Reading a minibinder's interface with a helix-turn-helix protein

The target is a helix-turn-helix domain-containing protein from Corynebacterium, possibly a single domain of it: MTYQIRPQVLDKIRADRGLSSDEHLARELGLSLGTISGIRRGRQPSFATAMKLIQAARITDIRAAVVRTAEPLAA

The starting binder has 91 residues: SNLTPAQQKALDKAIVKMLIKKTKKAIKVLKKRDDKVSKKLTKHSKNLLKALEKGPPTEEQVRNLKLTFGMIMFLVEGDPKLHAEVLKAIN

Structure prediction before any mutation:
Amino acid sequence: MTYQIRPQVLDKIRADRGLSSDEHLARELGLSLGTISGIRRGRQPSFATAMKLIQAARITDIRAAVVRTAEPLAA
Amino acid sequence: SNLTPAQQKALDKAIVKMLIKKTKKAIKVLKKRDDKVSKKLTKHSKNLLKALEKGPPTEEQVRNLKLTFGMIMFLVEGDPKLHAEVLKAIN
């Protein structure tokens, strides 16, 4: 199972909390800036980080927060 | 939306009980897998279910349960064989 977090999740947390940068976002959530930057570039975060972000964004629909990524093609 | 407050509360409790049962059944399937995400999902779900046994669920715990089950089903849907196994287990 592979996934990405939609960048809109990060943007929503920043907007909701008045956070002017991803550095402030990272500090607010107890994450590294590298973790935030990686997510914006499509890196799959740890499951714990993903759930933290979804909860912090106050999102109720998983599809608005998460994209399933294609597994390497086995066809 | 024509439910009385008491009827809405009873429905909410029934939904939580159903999600607890379905989450328990889903992780029985997921815990057999060796991939990292299945292991983390299983551990997260077990810890949440254990916390839910301690008393009436908080609003945050109910939200976490709904998100956790939603995440299970969303990720499982990307693997048709796993999806069929999970659907069989939870129904």

The site is a largely hydrophobic patch formed by the target's helical Phe47, Met51, Ile54 and Ile62 and its strand residues Tyr3 and Val66, with Met1, Gln55, Arg58, Arg63 and Arg68 around it. The binder's second helix brings Val37, Lys40, Leu41 and His44 to this surface, and its third brings Leu67, Met71, Phe74, Leu75 and Glu77. Every structure and binding effect here is computed, not measured. Each mutant is compared with the working design, the best binder so far.

The predicted effect of p.Leu30Phe, p.Leu41Val and p.Phe74Gln on affinity is detrimental. Binder Phe30 gains packing on target Met1, and Val41 still meets target Phe47. Gln74 hydrogen-bonds to the backbone of target Val66 but gives up the ring's contacts with Ile62 and Val67, perhaps a poor trade, though the edits cannot be separated.

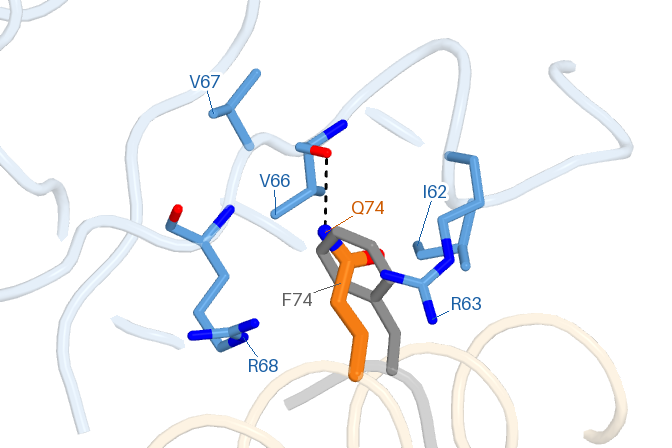
The p.Phe74Gln edit near target Ile62, Val66 and Arg68, with the old side chain gray, the new one orange and target residues blue. Only one of the repeated predictions is pictured each time, with dashes for its possible hydrogen bonds; the description keeps to bonds found in a majority of the models.

Against the target, the mutant with p.Val37Asn, p.Ser38Thr and p.Met71Tyr is predicted to perform on par with the working design, which stays. Binder Asn37 lets go of target Met1 and Tyr3, and Thr38 makes no lasting contact. Tyr71 hydrogen-bonds to target Tyr3 and keeps most of the methionine's packing, so gains and losses may cancel.

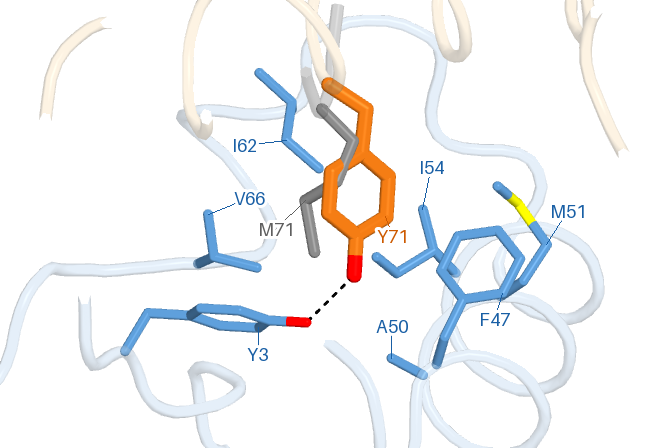
The p.Met71Tyr edit among target Tyr3, Phe47, Met51 and Ile62.

Checked computationally, p.Arg63Trp with p.Asn64Tyr and p.Met71Arg looks like a large downgrade. No reliable pose emerges to read contacts from. Binder Met71 normally lies among hydrophobic target side chains, where a charge would plausibly be costly, but the two new rings on the same helix could also contribute.

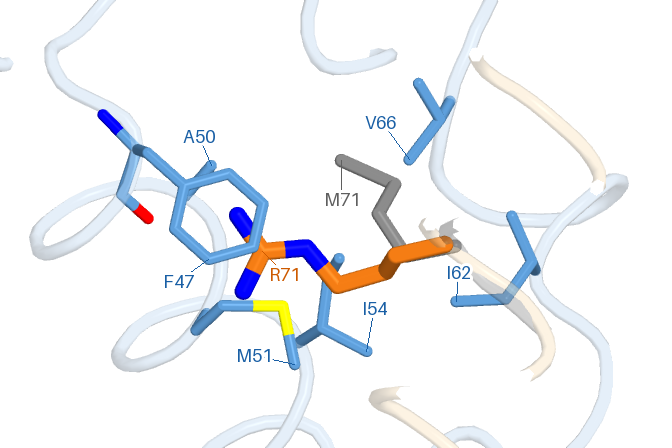
The p.Met71Arg edit, laid onto the earlier pose, near target Phe47, Met51 and Ile62.

Applied together, p.Leu41Gln, p.Leu75Ile and p.Glu77Arg are predicted to be strongly detrimental to binding. Binder Gln41 stays on target Phe47, and Ile75 trades target Met1 for Phe47. The likeliest problem is binder position 77, where salt bridges to target Arg63 and Arg68 give way to a like charge.

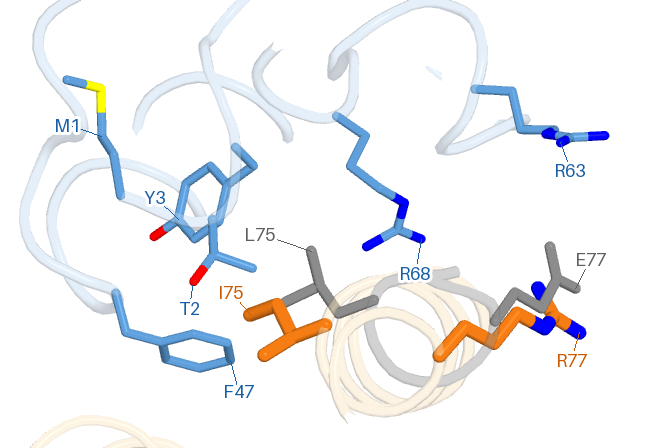
The p.Leu75Ile and p.Glu77Arg edits with target Met1, Tyr3, Phe47, Arg63 and Arg68.

For p.Leu41Asp, p.Arg63Leu and p.Glu77Ile, the expected effect on affinity is detrimental. Binder Asp41 puts a carboxylate against target Phe47, Leu63 only grazes target Thr60, and Ile77 cannot form the salt bridges. Binder Val37 and Lys40 also lose their packing, leaving several possible causes.

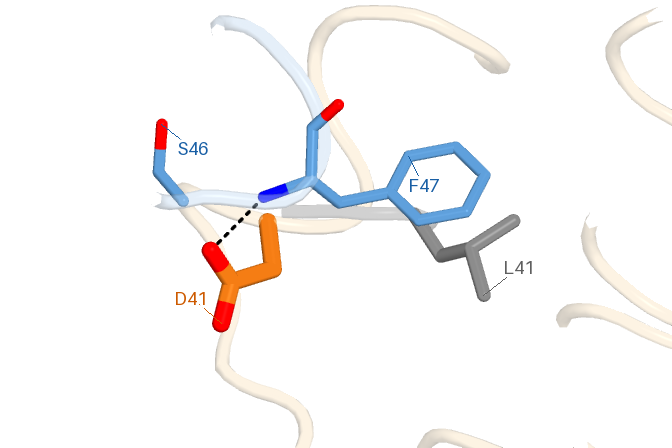
The p.Leu41Asp edit near target Ser46 and Phe47, with the old binder laid onto the new pose.

The p.Gly70Ser mutant is predicted to perform about as well as the working design and is not kept. On the binder's third helix, serine packs against target Ile62, which glycine hardly reached. There seems to be room for a small side chain but little reward.

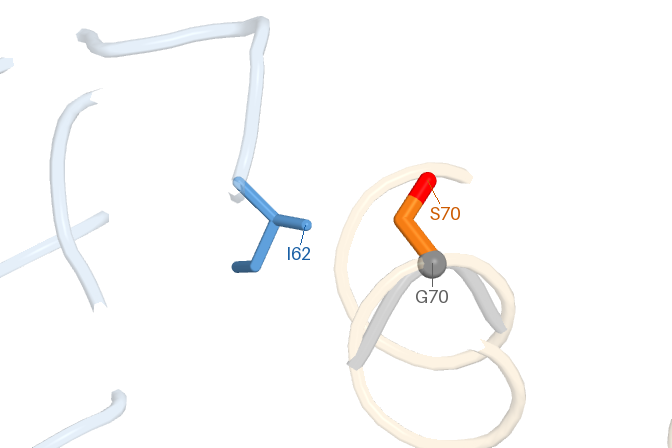
The p.Gly70Ser edit beside target Ile62.

On its own, p.Leu75Ile looks like a downgrade in the model. The binder's isoleucine keeps target Met1 but loses Tyr3, and binder Asn64 loses its hydrogen bond to target Gln55. Branching nearer the backbone probably changes how the helix seats, even though size and hydrophobicity are conserved.

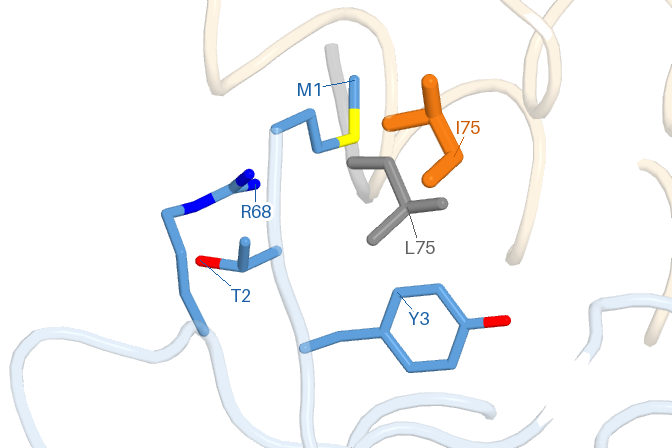
The p.Leu75Ile edit near target Met1, Tyr3 and Arg68.

In this binder, p.Lys40Glu, p.Phe74Met and p.Val76Trp are predicted to harm binding greatly. Binder Glu40 still touches target Phe47, while Trp76 finds no stable partner. Met74 keeps the backbone hydrogen bond to target Arg68 but packs only on Arg63 and Val66, suggesting that a flexible chain covers this surface less well than a ring.

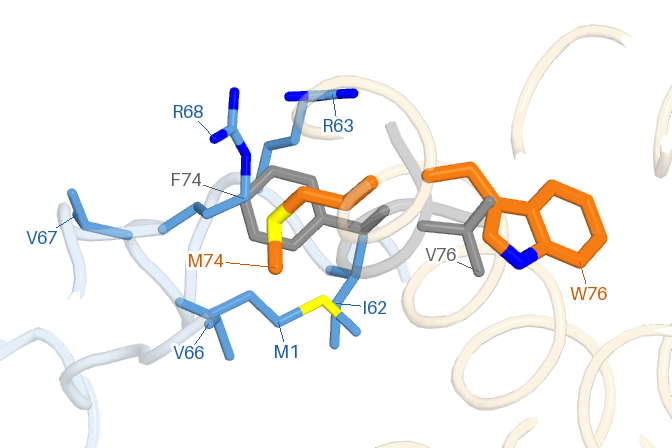
The p.Phe74Met and p.Val76Trp edits with target Met1, Ile62, Arg63, Val66 and Arg68.

The computed effect of p.Leu41Lys, p.Asn64Asp and p.Phe74Ile on affinity is strongly detrimental. Binder Asp64 preserves the hydrogen bond to target Gln55. Lys41, however, brings a charge to target Phe47, and Ile74 loses both target Val67 and the backbone bond to Arg68. Either could account for the drop.

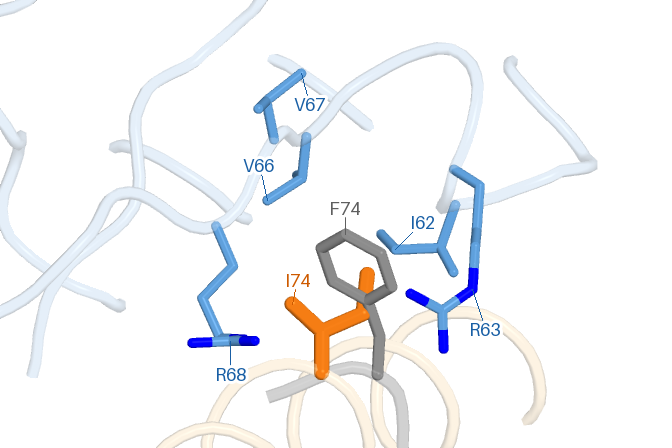
The p.Phe74Ile edit against target Ile62, Arg63, Val66, Val67 and Arg68.

Against the target, p.Arg63Met is predicted to outperform the working design, and it is carried forward. The binder's arginine, on the third helix, sat close to target Arg58. Methionine removes that like-charge pairing and packs on target Gln55 and Thr60, and both changes probably help. Nearby, binder Asn64 gives up its bond to Gln55 and joins Leu67 in packing on target Met51, while binder Val37 shifts from target Tyr3 to Phe47.

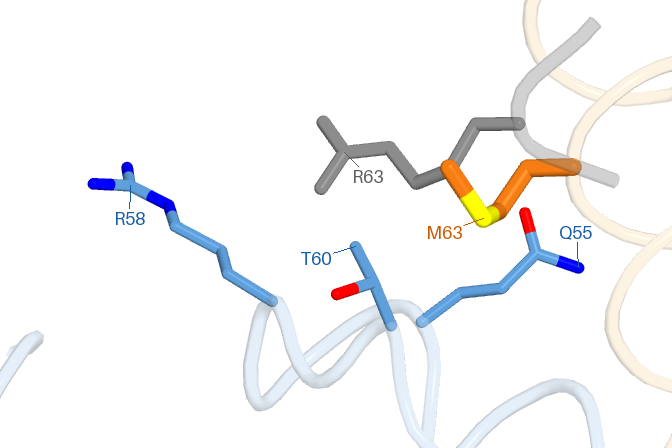
The p.Arg63Met edit near target Gln55, Arg58 and Thr60.

Modelled on this new background, p.Asp34Lys looks like a downgrade. Neither side chain holds a contact with the target from this binder loop, although binder Asn64 slips off target Met51. The contacts do not really explain the result.

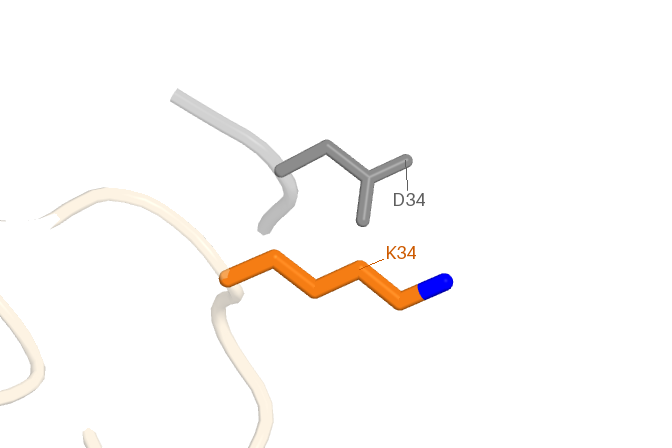
The p.Asp34Lys edit, with no target residue close enough to draw.

Applied to this binder, p.Val16Ala is predicted to be neutral and is left behind. The position lies on the binder's first helix, clear of the target before and after, so trimming it leaves the interface alone.

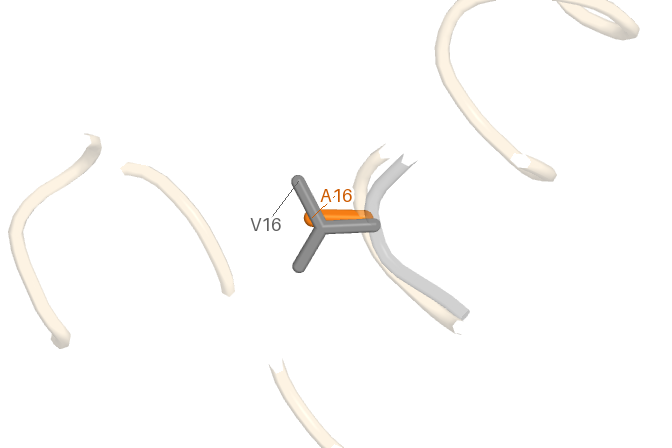
The p.Val16Ala edit, with no target residue near enough to show.

The predicted effect of p.Asp35Ser on affinity is strongly detrimental. Both residues merely brush target Met1, yet binder Val37, Met63 and Asn64 lose their packing on target Phe47, Thr60 and Met51, respectively. The aspartate may organize the loop leading into the binder's second helix, though its target contacts cannot show this.

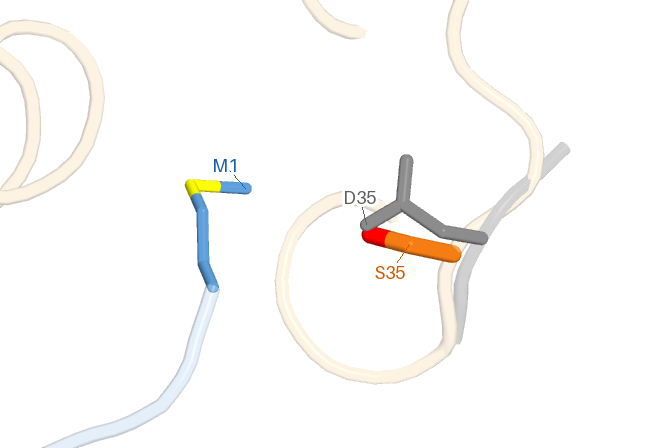
The p.Asp35Ser edit near target Met1, with the old binder laid onto the new pose.

The p.Leu67Phe mutant is expected to perform far worse than the working design. Binder Leu67 fits against target Met51, Ile54, Gln55 and Thr60. The ring leaves the last two and reaches target Phe47 and Ala50, while binder Val37 and Lys40 lose Phe47. The added bulk seems to disturb neighboring packing.

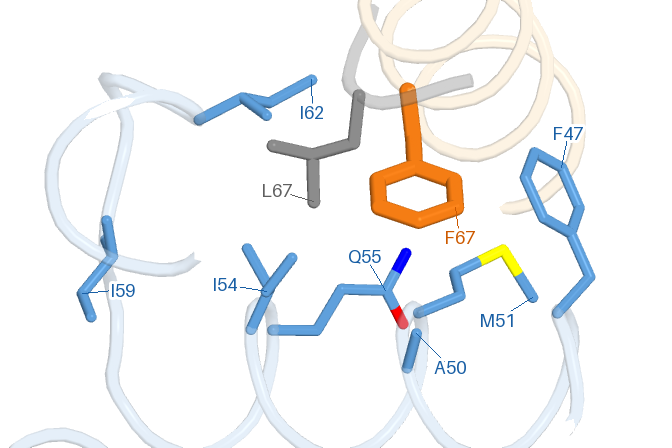
The p.Leu67Phe edit among target Phe47, Ala50, Met51, Ile54 and Gln55.

Checked by computation, p.Met63Tyr with p.Leu67Tyr and p.Phe74Glu looks like a major downgrade. The model cannot place this binder with confidence. A ring at binder position 67 was already costly alone, and Glu74 offers a charge where phenylalanine covered hydrophobic target residues, but individual contributions are unknown.

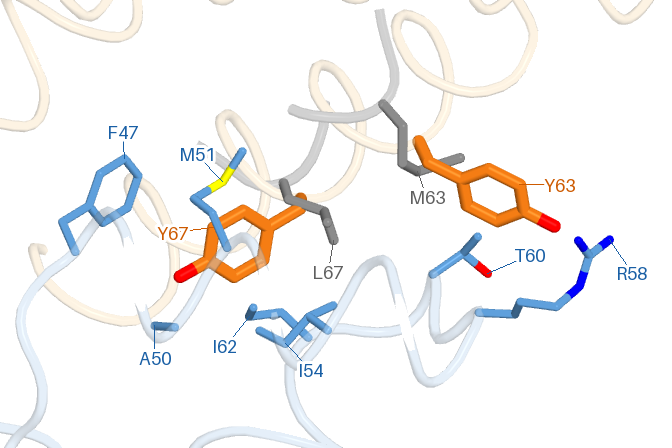
The p.Leu67Tyr and p.Met63Tyr edits near target Met51, Ile54, Arg58 and Thr60.

In the working design, p.Leu82Val is predicted to be neutral for binding and is not adopted. This residue of the binder's fourth helix loses only a glancing contact with target Met1, which apparently matters little.

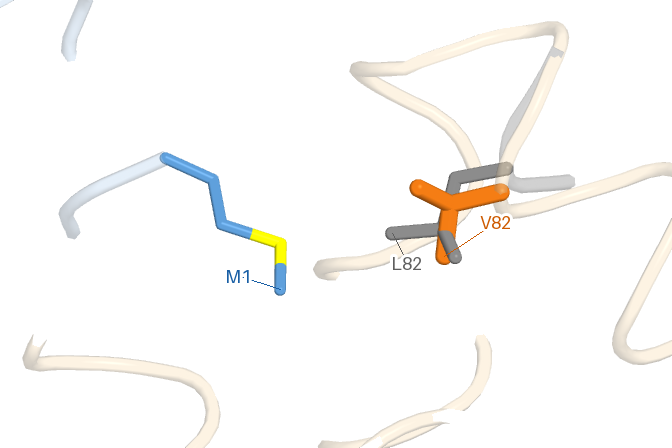
The p.Leu82Val edit near target Met1.

For p.Met63Ile, p.Phe74Ala and p.Glu77Ala, the expected effect on affinity is strongly detrimental. Binder Ile63 no longer holds target Gln55 or Thr60, Ala74 scarcely reaches target Ile62 and Arg68, and Ala77 forms no salt bridges. Both ends of the third helix's contact surface are stripped at once, which probably explains the size of the loss.

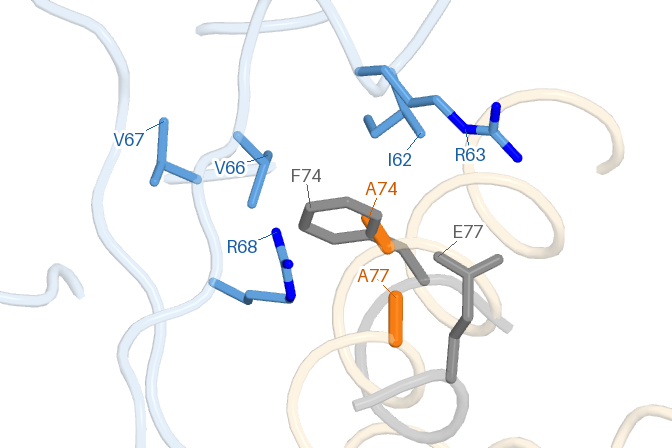
The p.Phe74Ala and p.Glu77Ala edits facing target Ile62, Arg63, Val66 and Arg68.

Against the target, the mutant with p.Arg33Gln, p.Val37Thr and p.Val62Ala is predicted to perform better than the working design, and all three edits are kept. Binder positions 33 and 62 have no lasting target contact before or after. Thr37 retains valine's branched shape and its packing on target Met1 and Phe47, while adding hydrogen bonds to the Met1 backbone and target Gln44. That makes it the likeliest contributor, although it is not tested alone.

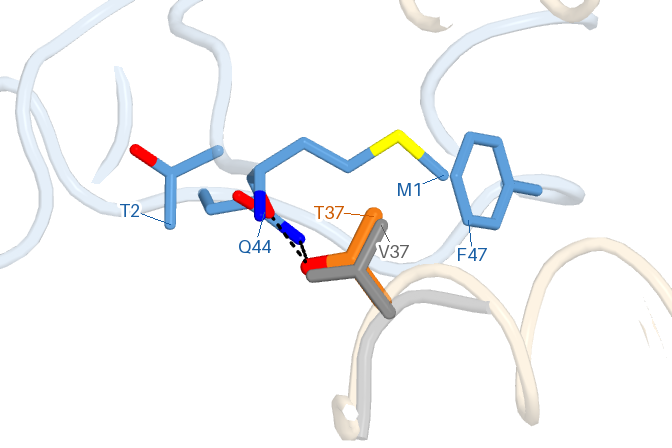
The p.Val37Thr edit with target Met1, Gln44 and Phe47.

In the model, p.Leu41Ile with p.Phe74Lys and p.Leu75Phe looks like a large downgrade. No trustworthy pose results. Binder Lys74 would bring a positive charge near target Arg63 and Arg68, and the other edits reshape side chains that pack on target Phe47, so any of them could be responsible.

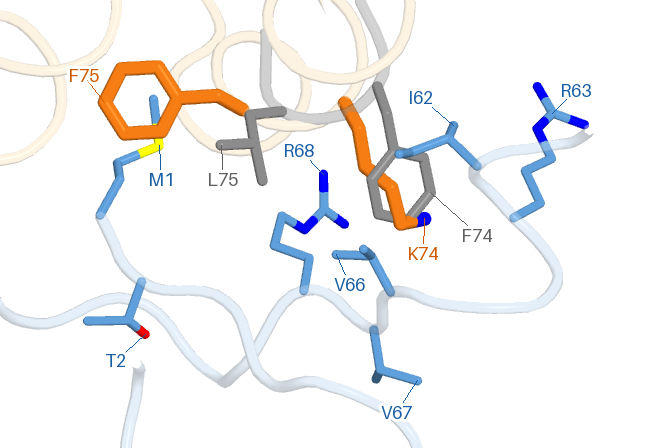
The p.Phe74Lys and p.Leu75Phe edits near target Met1, Arg63, Val66 and Arg68.

The best design overall carries p.Arg33Gln, p.Val37Thr, p.Val62Ala and p.Arg63Met. It is predicted to bind better than the start, with a confidently modelled interface, and its sequence is: SNLTPAQQKALDKAIVKMLIKKTKKAIKVLKKQDDKTSKKLTKHSKNLLKALEKGPPTEEQAMNLKLTFGMIMFLVEGDPKLHAEVLKAIN

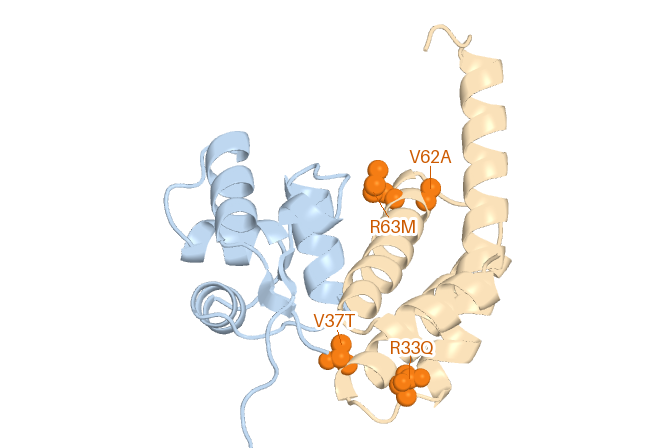
The final complex, with the target pale blue, the binder pale orange and the side chains changed from the start as orange spheres.

The predictions favor a binder that covers the target's hydrophobic patch with closely fitting side chains: Leu41 on target Phe47, flanked by binder Lys40 and His44; Leu67 on target Met51 and Ile54; Met71 across the middle, where tyrosine may be tolerated; and Leu75 against target Met1, Tyr3 and Phe47. They also favor Phe74 along the target's Val66 to Arg68 strand. Every replacement of it fares worse, though always alongside other edits.

Around the rim, the predictions favor an acid at binder position 77 for target Arg63 and Arg68, an uncharged, flexible methionine at 63 near target Arg58, and probably a threonine at 37 that both packs and hydrogen-bonds. They argue against a ring at binder position 67, isoleucine at 75 and, less directly, charges in the hydrophobic patch or positive groups facing the target's arginines. The binder's loop residues Asp34 and Asp35 appear best left alone, however little they touch the target.